Reading a minibinder interface on a Bacillota cobalt transporter

Target sequence: MHDDHTHIHEHEHTHDHCSCGEKQAQSSDENLALLNYMLEHNRHHGEDLHELYHSLESAGKAGEAKLVAEAIHYYDHGNEKLAEALKLLGGK

Starting binder sequence: MRRRRRKRSSSSRSEVEELIEEVYDDWDKMWKPLLKVLAKLSDDDDDDDDDAGSRSGIKRLLERIVAAFLAEWRRIVELFRRLFRRR

Structure prediction before any mutation:
Amino acid sequence: MHDDHTHIHEHEHTHDHCSCGEKQAQSSDENLALLNYMLEHNRHHGEDLHELYHSLESAGKAGEAKLVAEAIHYYDHGNEKLAEALKLLGGK
Amino acid sequence: MRRRRRKRSSSSRSEVEELIEEVYDDWDKMWKPLLKVLAKLSDDDDDDDDDAGSRSGIKRLLERIVAAFLAEWRRIVELFRRLFRRR
């Protein structure tokens, strides 16, 4: 009788139905969760752009580094707009 | 687009569409400088004799960033379109 029921007990009754999105958001929730994951993953690419910028500076390519800095600015701005759109769709 | 009708009450859907168009604009403005850098690094073949390892690493990093952006951007847009199509 020593069963380690790993406890799927985390099901808290589906969150008390406090959100209108919960009733039919099962596919919407999956899409929203995937969007949130991809937006977070997309932000990690910003670190690669910063690494590129520093590599160009170290190589003495200041003109190219300035172009990358411009790209970083627009990339960050676009990511903020994506996060805002996700909020309007009911995400976090 | 050329169909600019005033929306009656689905304004949050319209707001999301406007935000996505702004994202397209930002990404287009991001791509132009990056393509210029890629072109400059690709035209410098005479630098291959000096420190090909260092220059190759920077160019390879940029190519990886461009490929990742294209792959993820396509998926993100597809997901947004799925959310709109549900209605």
């Amino acid at each position: 009788m020593h069963d380690d029921h790993t406890h799927i007990h985390e099901h808290e009754h589906t969150h008390d139905h406090c959100s209108c999105g919960e009733k039919q958001a099962q596919s919407s929730d999956e899409n929203l969760a995937l969007l949130n994951y991809m937006l977070e993953h997309n932000r990690h690419h910003g670190e690669d752009l910063h690494e590129l910028y520093h590599s160009l500076e170290s190589a003495g390519k200041a003109g190219e580094a300035k172009l990358v800095a411009e790209a970083i600015h627009y990339y960050d701005h676009g990511n903020e707009k994506l996060a805002e759109a996700l909020k309007l769709l009911g995400g976090k | 687009m050329r169909r600019r009708r005033r929306k009656r009450s689905s304004s949050s859907r319209s707001e999301v569409e406007e935000l996505i168009e702004e994202v397209y604009d930002d990404w287009d403005k991001m791509w132009k400088p990056l393509l210029k850098v890629l072109a400059k690094l690709s035209d410098d073949d005479d630098d291959d004799d000096d420190d090909a390892g260092s220059r190759s690493g920077i160019k390879r990093l940029l190519e990886r960033i461009v490929a990742a952006f294209l792959a993820e951007w396509r998926r993100i847009v597809e997901l947004f379109r799925r959310l709109f199509r549900r209605r």

The target is a cobalt transporter from Bacillota, possibly a single domain of it, and the binder has 87 residues. The site is mostly helical. The binder's first helix runs along the target from Leu89 past Tyr75 to Lys61, while its second covers the stretch from Leu56 to Asn31. All structures and binding outcomes here are computed, and none is measured. Each mutant is made from and compared with the template, the best design so far. Swaps always name binder residues.

Does Ser12→Arg + Ile65→Leu make a better or a worse binder?

Prediction: Neither; it stays comparable, and the template stands. Arg12, on the first helix, only grazes target Leu88, where serine had no steady partner. On the second helix, Leu65 keeps isoleucine's contacts with target Asp48 and Leu49 but loses Leu52. The small changes may be too slight to matter, or may cancel.

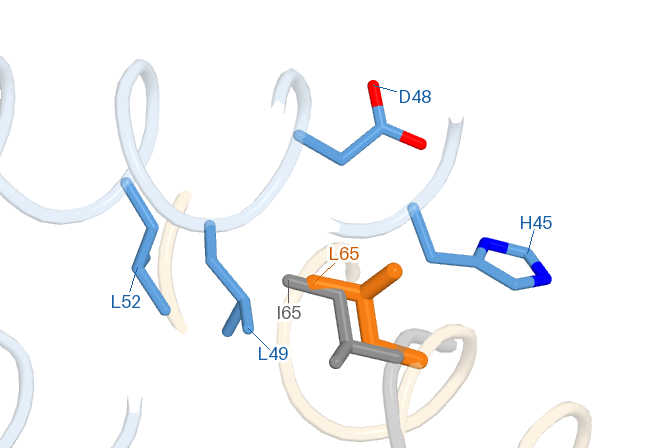
Ile65→Leu is shown with the old side chain in gray, the new one in orange, and target His45, Asp48, Leu49 and Leu52 in blue. In every panel, a dashed line is a polar contact in that particular model; a bond that most other predictions lack is treated as absent in the text.

True or false: Pro33→Arg + Ile58→Leu + Leu61→Arg + Glu72→Asp would cost the binder some binding.

Prediction: False; it gains binding, and all four swaps enter the template. Pro33 touched only target Leu67, whereas arginine also lies against Ala71 and Tyr74 and forms a salt bridge with Glu70. Removing proline may also steady the first helix. On the second, Leu58 trades target Leu56 for Lys61, Arg61 leaves target Glu51 and hydrogen-bonds to Ser55, and Asp72 shifts a hydrogen bond from target His41 to His45. No swap can be credited alone.

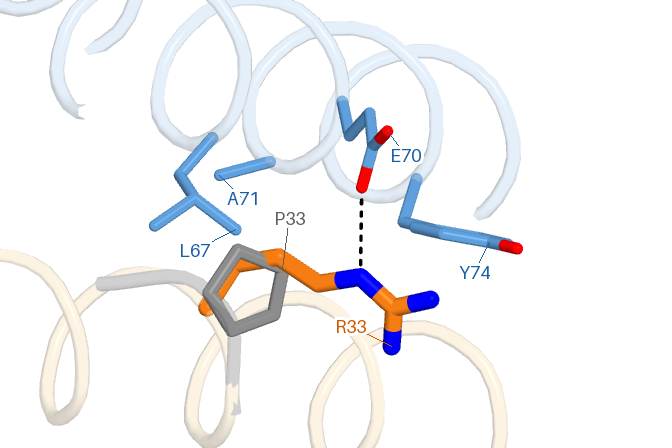
Pro33→Arg is shown beside target Leu67, Glu70, Ala71 and Tyr74, with the old binder laid onto the new pose.

Does the Asp26→Leu mutant outperform the template at binding?

Prediction: No, they perform alike, so the swap is dropped. Asp26, in the first helix, hydrogen-bonds to target His77 and the Gly78 backbone and pairs with Lys81. Leucine gives up these polar links and rests against Tyr74, His77 and Gly78, while binder Trp27 gains contacts nearby. The new packing may compensate for the lost bonds.

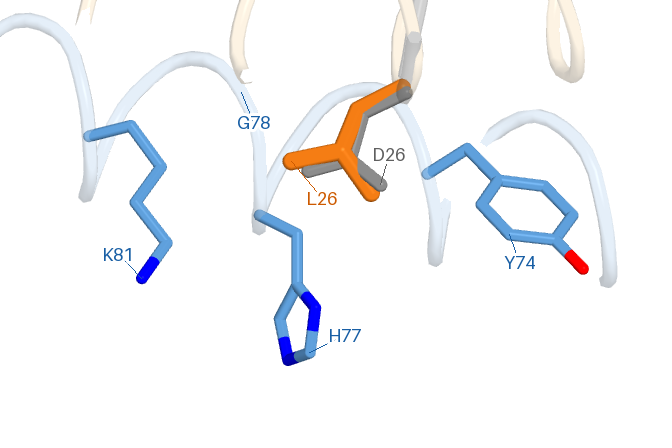
Asp26→Leu is shown among target Tyr74, His77, Gly78 and Lys81.

Would Arg4→Ser + Arg55→Thr + Phe69→Gly + Val77→Gly improve or weaken the binder?

Prediction: Neither; it is comparable, and the template stays. Binder positions 4 and 77 have no steady target contact before or after. Thr55 replaces a positive charge near target Lys61 with a hydrogen bond to it. Gly69, midway along the second helix, loses the ring that lay against target His45, Leu49 and Tyr75. That ring may contribute little, or the other swaps may mask its loss.

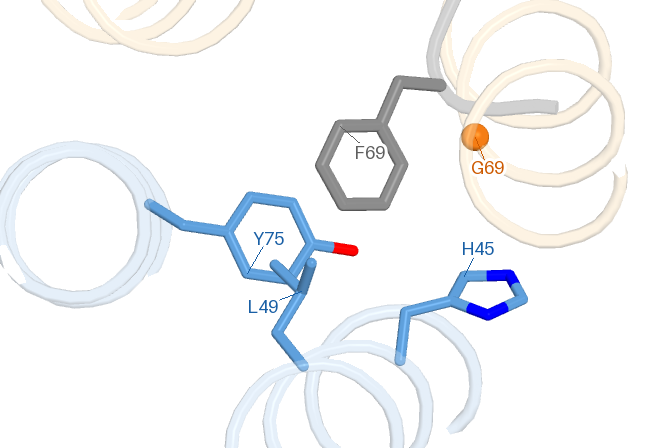
Phe69→Gly is shown facing target His45, Leu49 and Tyr75.

True or false: Asp26→Ile + Leu41→Ile would reduce binding.

Prediction: False; binding is retained, and the template is unchanged. Like leucine, Ile26 exchanges polar bonds for packing against target Tyr74, His77 and Gly78, and binder Trp27 again gains contacts. Late in the first helix, Ile41 leaves target Lys61 and just brushes Leu56. Aspartate's bonds again appear replaceable.

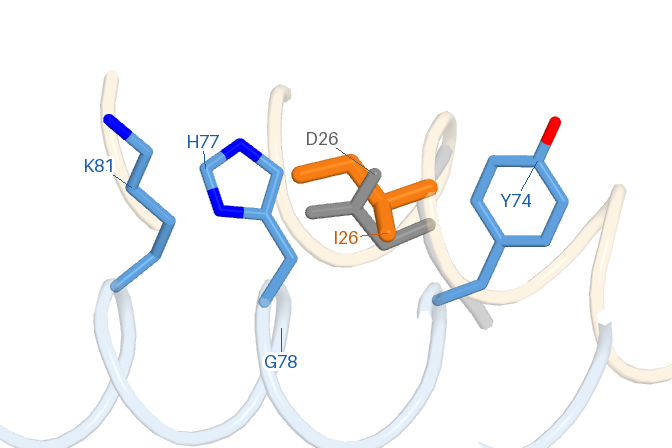
Asp26→Ile is shown near target Tyr74, His77, Gly78 and Lys81.

Does Asp26→Gly + Phe69→Met bind better than the template?

Prediction: Yes, it outperforms, and both swaps are carried forward. Gly26 loses aspartate's bonds and only skims target Tyr74. Met69 keeps phenylalanine's partners, target His45, Leu49 and Tyr75. The contacts do not explain the gain. Flexible methionine may fit more easily, or glycine may let the helix settle near target Gly78, but neither swap is tested alone.

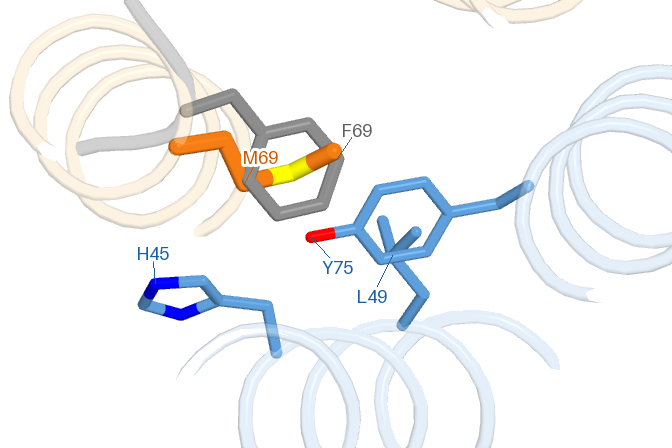
Phe69→Met is shown against target His45, Leu49 and Tyr75.

Is the binder better or worse with Leu19→Tyr + Met30→Leu + Arg33→Lys + Arg55→Lys?

Prediction: Neither; it stays comparable, and none of these is kept. On the first helix, Tyr19 adds target Leu88 to leucine's contacts with Lys81, Glu84 and Ala85. Leu30 meets target Ala71 and Tyr75 just as methionine did. Lys33 preserves the salt bridge to target Glu70 but loses Leu67, and Lys55 still touches target Lys61. Most of the chemistry is conserved, which fits the outcome.

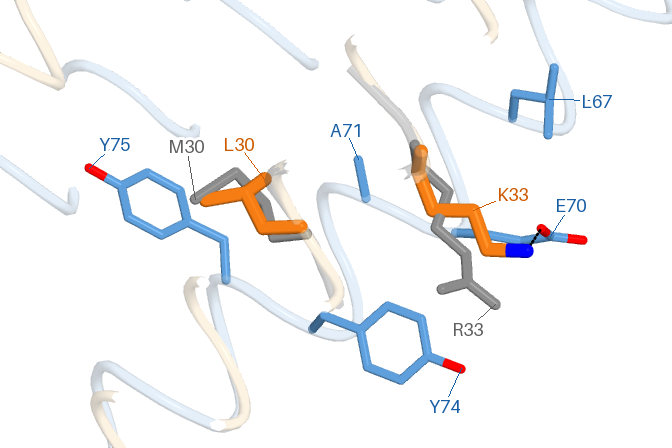
Arg33→Lys and Met30→Leu are shown with target Leu67, Glu70, Ala71, Tyr74 and Tyr75.

True or false: Arg33→Trp would sacrifice some binding.

Prediction: False; binding is retained, and the template keeps arginine. Tryptophan covers the same target residues, Leu67, Glu70, Ala71 and Tyr74, but cannot form the salt bridge. Binder Val37 also loses touch with target Glu64. The charge pair at position 33 therefore seems dispensable.

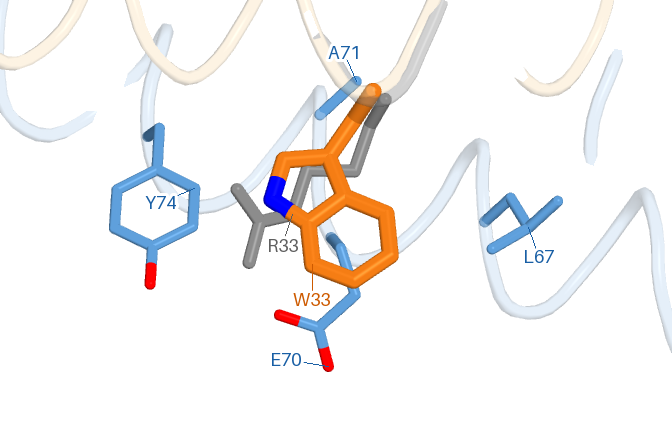
Arg33→Trp is shown over target Leu67, Glu70, Ala71 and Tyr74.

Does Lys29→Ala outdo the template at binding?

Prediction: No, they perform alike, and lysine stays. Both residues touch target Tyr74 from the first helix. Since alanine is enough for that contact, lysine's long chain and charge probably add little.

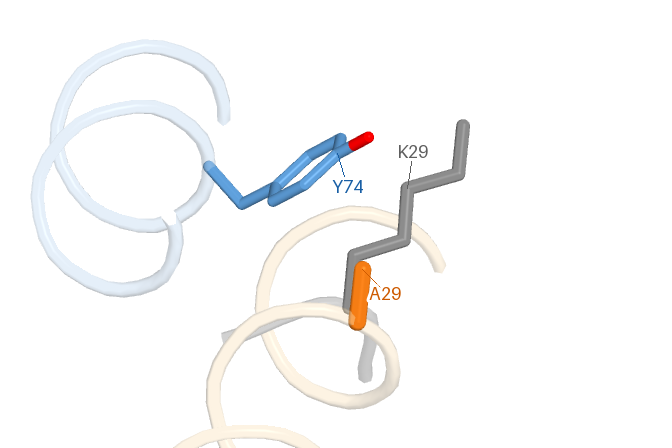
Lys29→Ala is shown next to target Tyr74, with the old binder laid onto the new pose.

Does Leu19→Phe + Leu41→Ala give a better or a worse binder?

Prediction: A worse binder, so the template stands. Phe19 reaches the same target residues as tyrosine did, including Leu88. Leu41 lay against target Lys61 and Glu64, whose side chains have hydrocarbon stretches a leucine can cover, whereas alanine finds no steady partner. Because a ring at 19 was tolerated earlier, position 41 is the likelier cause, though it is not isolated.

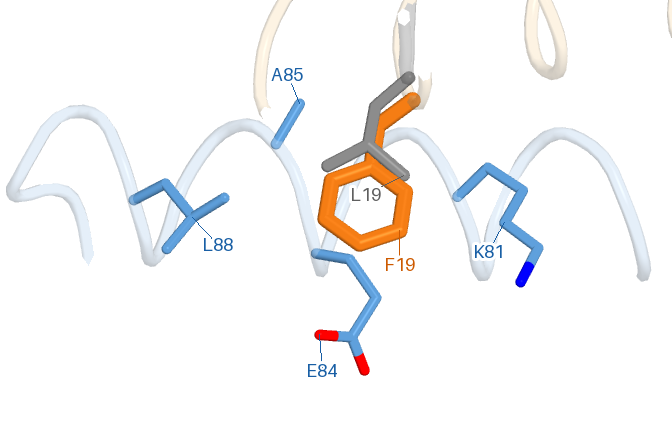
Leu19→Phe is shown beside target Lys81, Glu84, Ala85 and Leu88.

True or false: Leu19→His + Ala68→Leu + Arg75→Phe + Arg82→Gln would weaken binding.

Prediction: False; binding holds, and the template is unchanged. His19 keeps target Glu84 and Ala85 but loses Lys81. On the second helix, Leu68 only grazes target His45, as alanine did, and Phe75 takes over arginine's contact with target Met38. Gln82 turns a simple contact with target Asn31 into a hydrogen bond. These positions appear to accept varied chemistry.

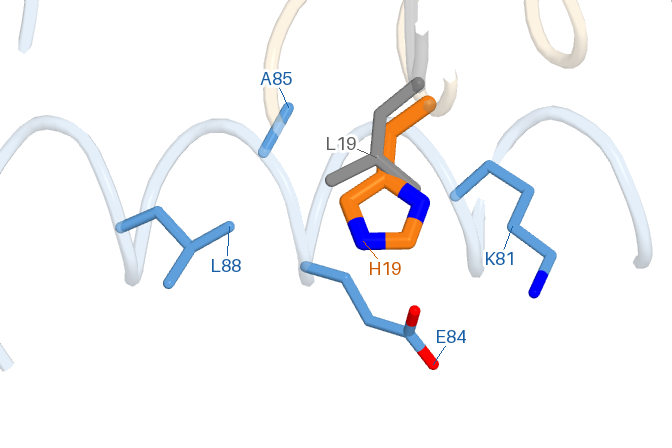
Leu19→His is shown near target Lys81, Glu84, Ala85 and Leu88.

Does the Leu41→Gln + Leu83→Met mutant bind better than the template?

Prediction: No, it underperforms and is set aside. Gln41 loses target Lys61 and Glu64 and scarcely reaches Leu56, while binder Lys40 and Leu58 also lose contacts. Near the end of the second helix, Met83 keeps target Asn31 and trades Ser28 for Leu32 and Leu89. Suspicion again falls on position 41. Isoleucine lost its Lys61 contact without a predicted penalty, so a bulky nonpolar side chain may matter more than that particular contact.

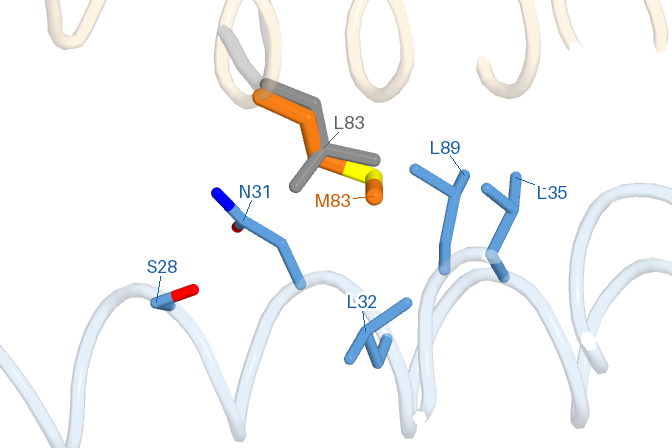
Leu83→Met is shown among target Ser28, Asn31, Leu32, Leu35 and Leu89.

Would Val23→Ile + Leu34→Phe + Arg61→Met + Leu79→Glu leave the binder better or worse?

Prediction: Worse, and the template stays. Ile23 adds target Gly78 to Lys81 and Leu82, while Phe34 keeps target Leu49 and Ala71. Met61 gains target Glu51 but gives up the hydrogen bond to Ser55. Glu79 loses target Asn31 and places a charge against target Leu34 and Leu35. Taking a carboxylate out of water to face leucines is a plausible cost, although the lost bond or crowding by the larger residues could contribute.

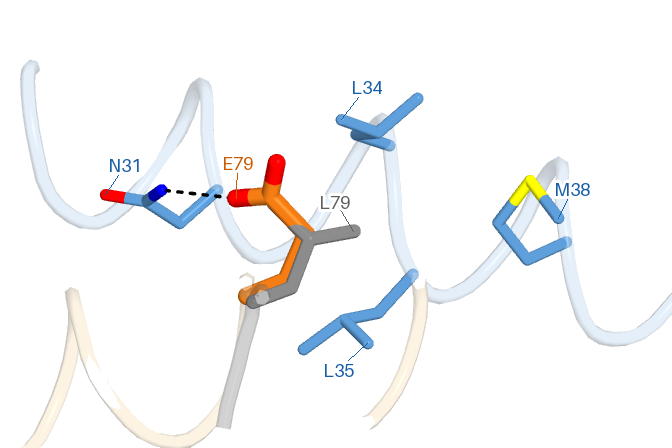
Leu79→Glu is shown facing target Asn31, Leu34, Leu35 and Met38.

True or false: Arg33→Ala would cost some binding.

Prediction: False; binding is retained, and arginine remains in the template. Alanine touches only target Ala71, giving up Leu67, Tyr74 and the Glu70 salt bridge. Arginine's broad reach thus seems unnecessary. If this position helped in the earlier gain, removing the helix-disrupting proline may have been what counted.

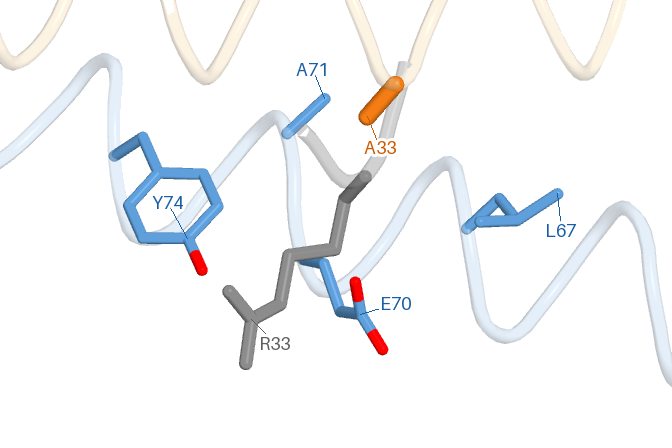
Arg33→Ala is shown with target Leu67, Glu70, Ala71 and Tyr74.

Does Arg55→Gln outperform the template at binding?

Prediction: No, they perform alike, and the swap is not kept. Glutamine preserves the contact with target Lys61 while removing a like charge beside it. That repulsion is probably weak, consistent with the comparable mutants carrying threonine or lysine here.

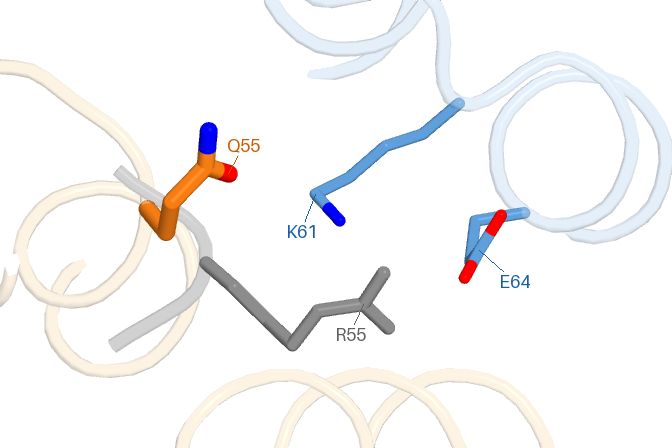
Arg55→Gln is shown near target Lys61 and Glu64.

Does Trp27→Phe make a better or a worse binder?

Prediction: A better binder, and it becomes the template. Tryptophan reaches from the first helix to target Asn42 and Tyr75. Phenylalanine keeps Tyr75, leaves Asn42 and settles against Gly78 and Asn79. As the only swap, it earns the credit. The smaller ring may fit more snugly over the space that target glycine leaves on the helix surface.

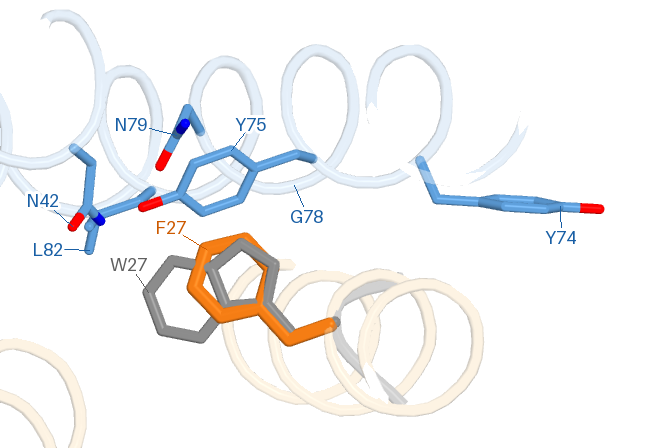
Trp27→Phe is shown among target Asn42, Tyr74, Tyr75, Gly78, Asn79 and Leu82.

True or false: Ile65→Leu + Leu83→Ile would give up some binding.

Prediction: False; binding is retained, and the template stands. Leu65 adds target His45 to Asp48 and Leu49. Ile83 keeps target Asn31 and exchanges Ser28 for Leu89. Both swaps preserve size and nonpolar character, which probably explains the similar result.

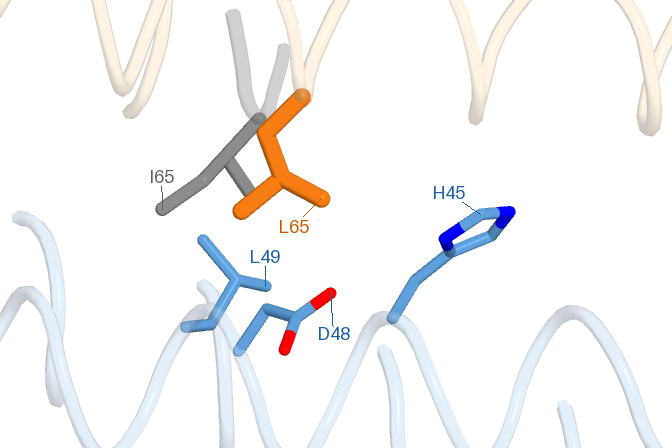
Ile65→Leu is shown against target His45, Asp48 and Leu49.

The best design overall carries Asp26→Gly + Trp27→Phe + Pro33→Arg + Ile58→Leu + Leu61→Arg + Phe69→Met + Glu72→Asp. It is predicted to bind far better than the start, and its modelled interface is confident.

Final binder sequence: MRRRRRKRSSSSRSEVEELIEEVYDGFDKMWKRLLKVLAKLSDDDDDDDDDAGSRSGLKRRLERIVAAMLADWRRIVELFRRLFRRR

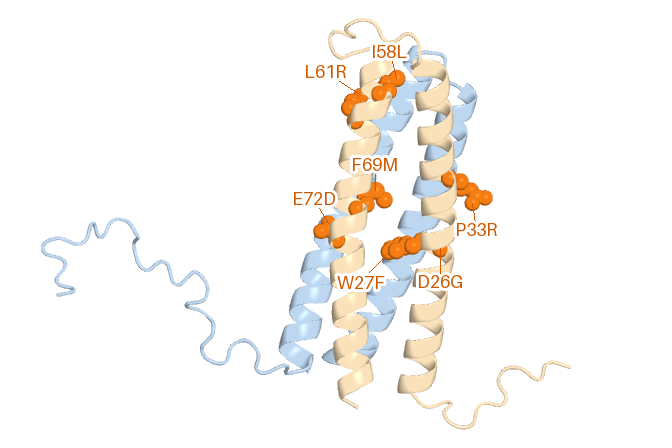
The final complex is shown with the target in pale blue, the binder in pale orange, and side chains that differ from the start as orange spheres.

The predictions favor two helices presenting a largely nonpolar face. On the first, binder Val16, Leu19, Val23, Phe27, Met30, Leu34 and Val37 cover the target from Leu89 to Glu64. The clearest preference is phenylalanine over tryptophan at 27, against target Tyr75, Gly78 and Asn79. On the second, binder Leu58, Leu62, Ile65, Met69, Ile76, Leu79 and Phe80 meet a surface rich in target leucines, although several of these positions are never varied. Gly26 and Met69 are favored as a pair. Binder Arg61 and Asp72 supply hydrogen bonds to target Ser55 and to His41 and His45, but their individual worth is unknown.

Binder positions 19, 29, 33 and 55 appear permissive, and the salt bridge at 33 is optional. The predictions favor keeping leucine or isoleucine at 41 and a nonpolar side chain at 79. They argue against alanine or glutamine at 41 and glutamate at 79, with the caution that each of these appears only alongside other swaps.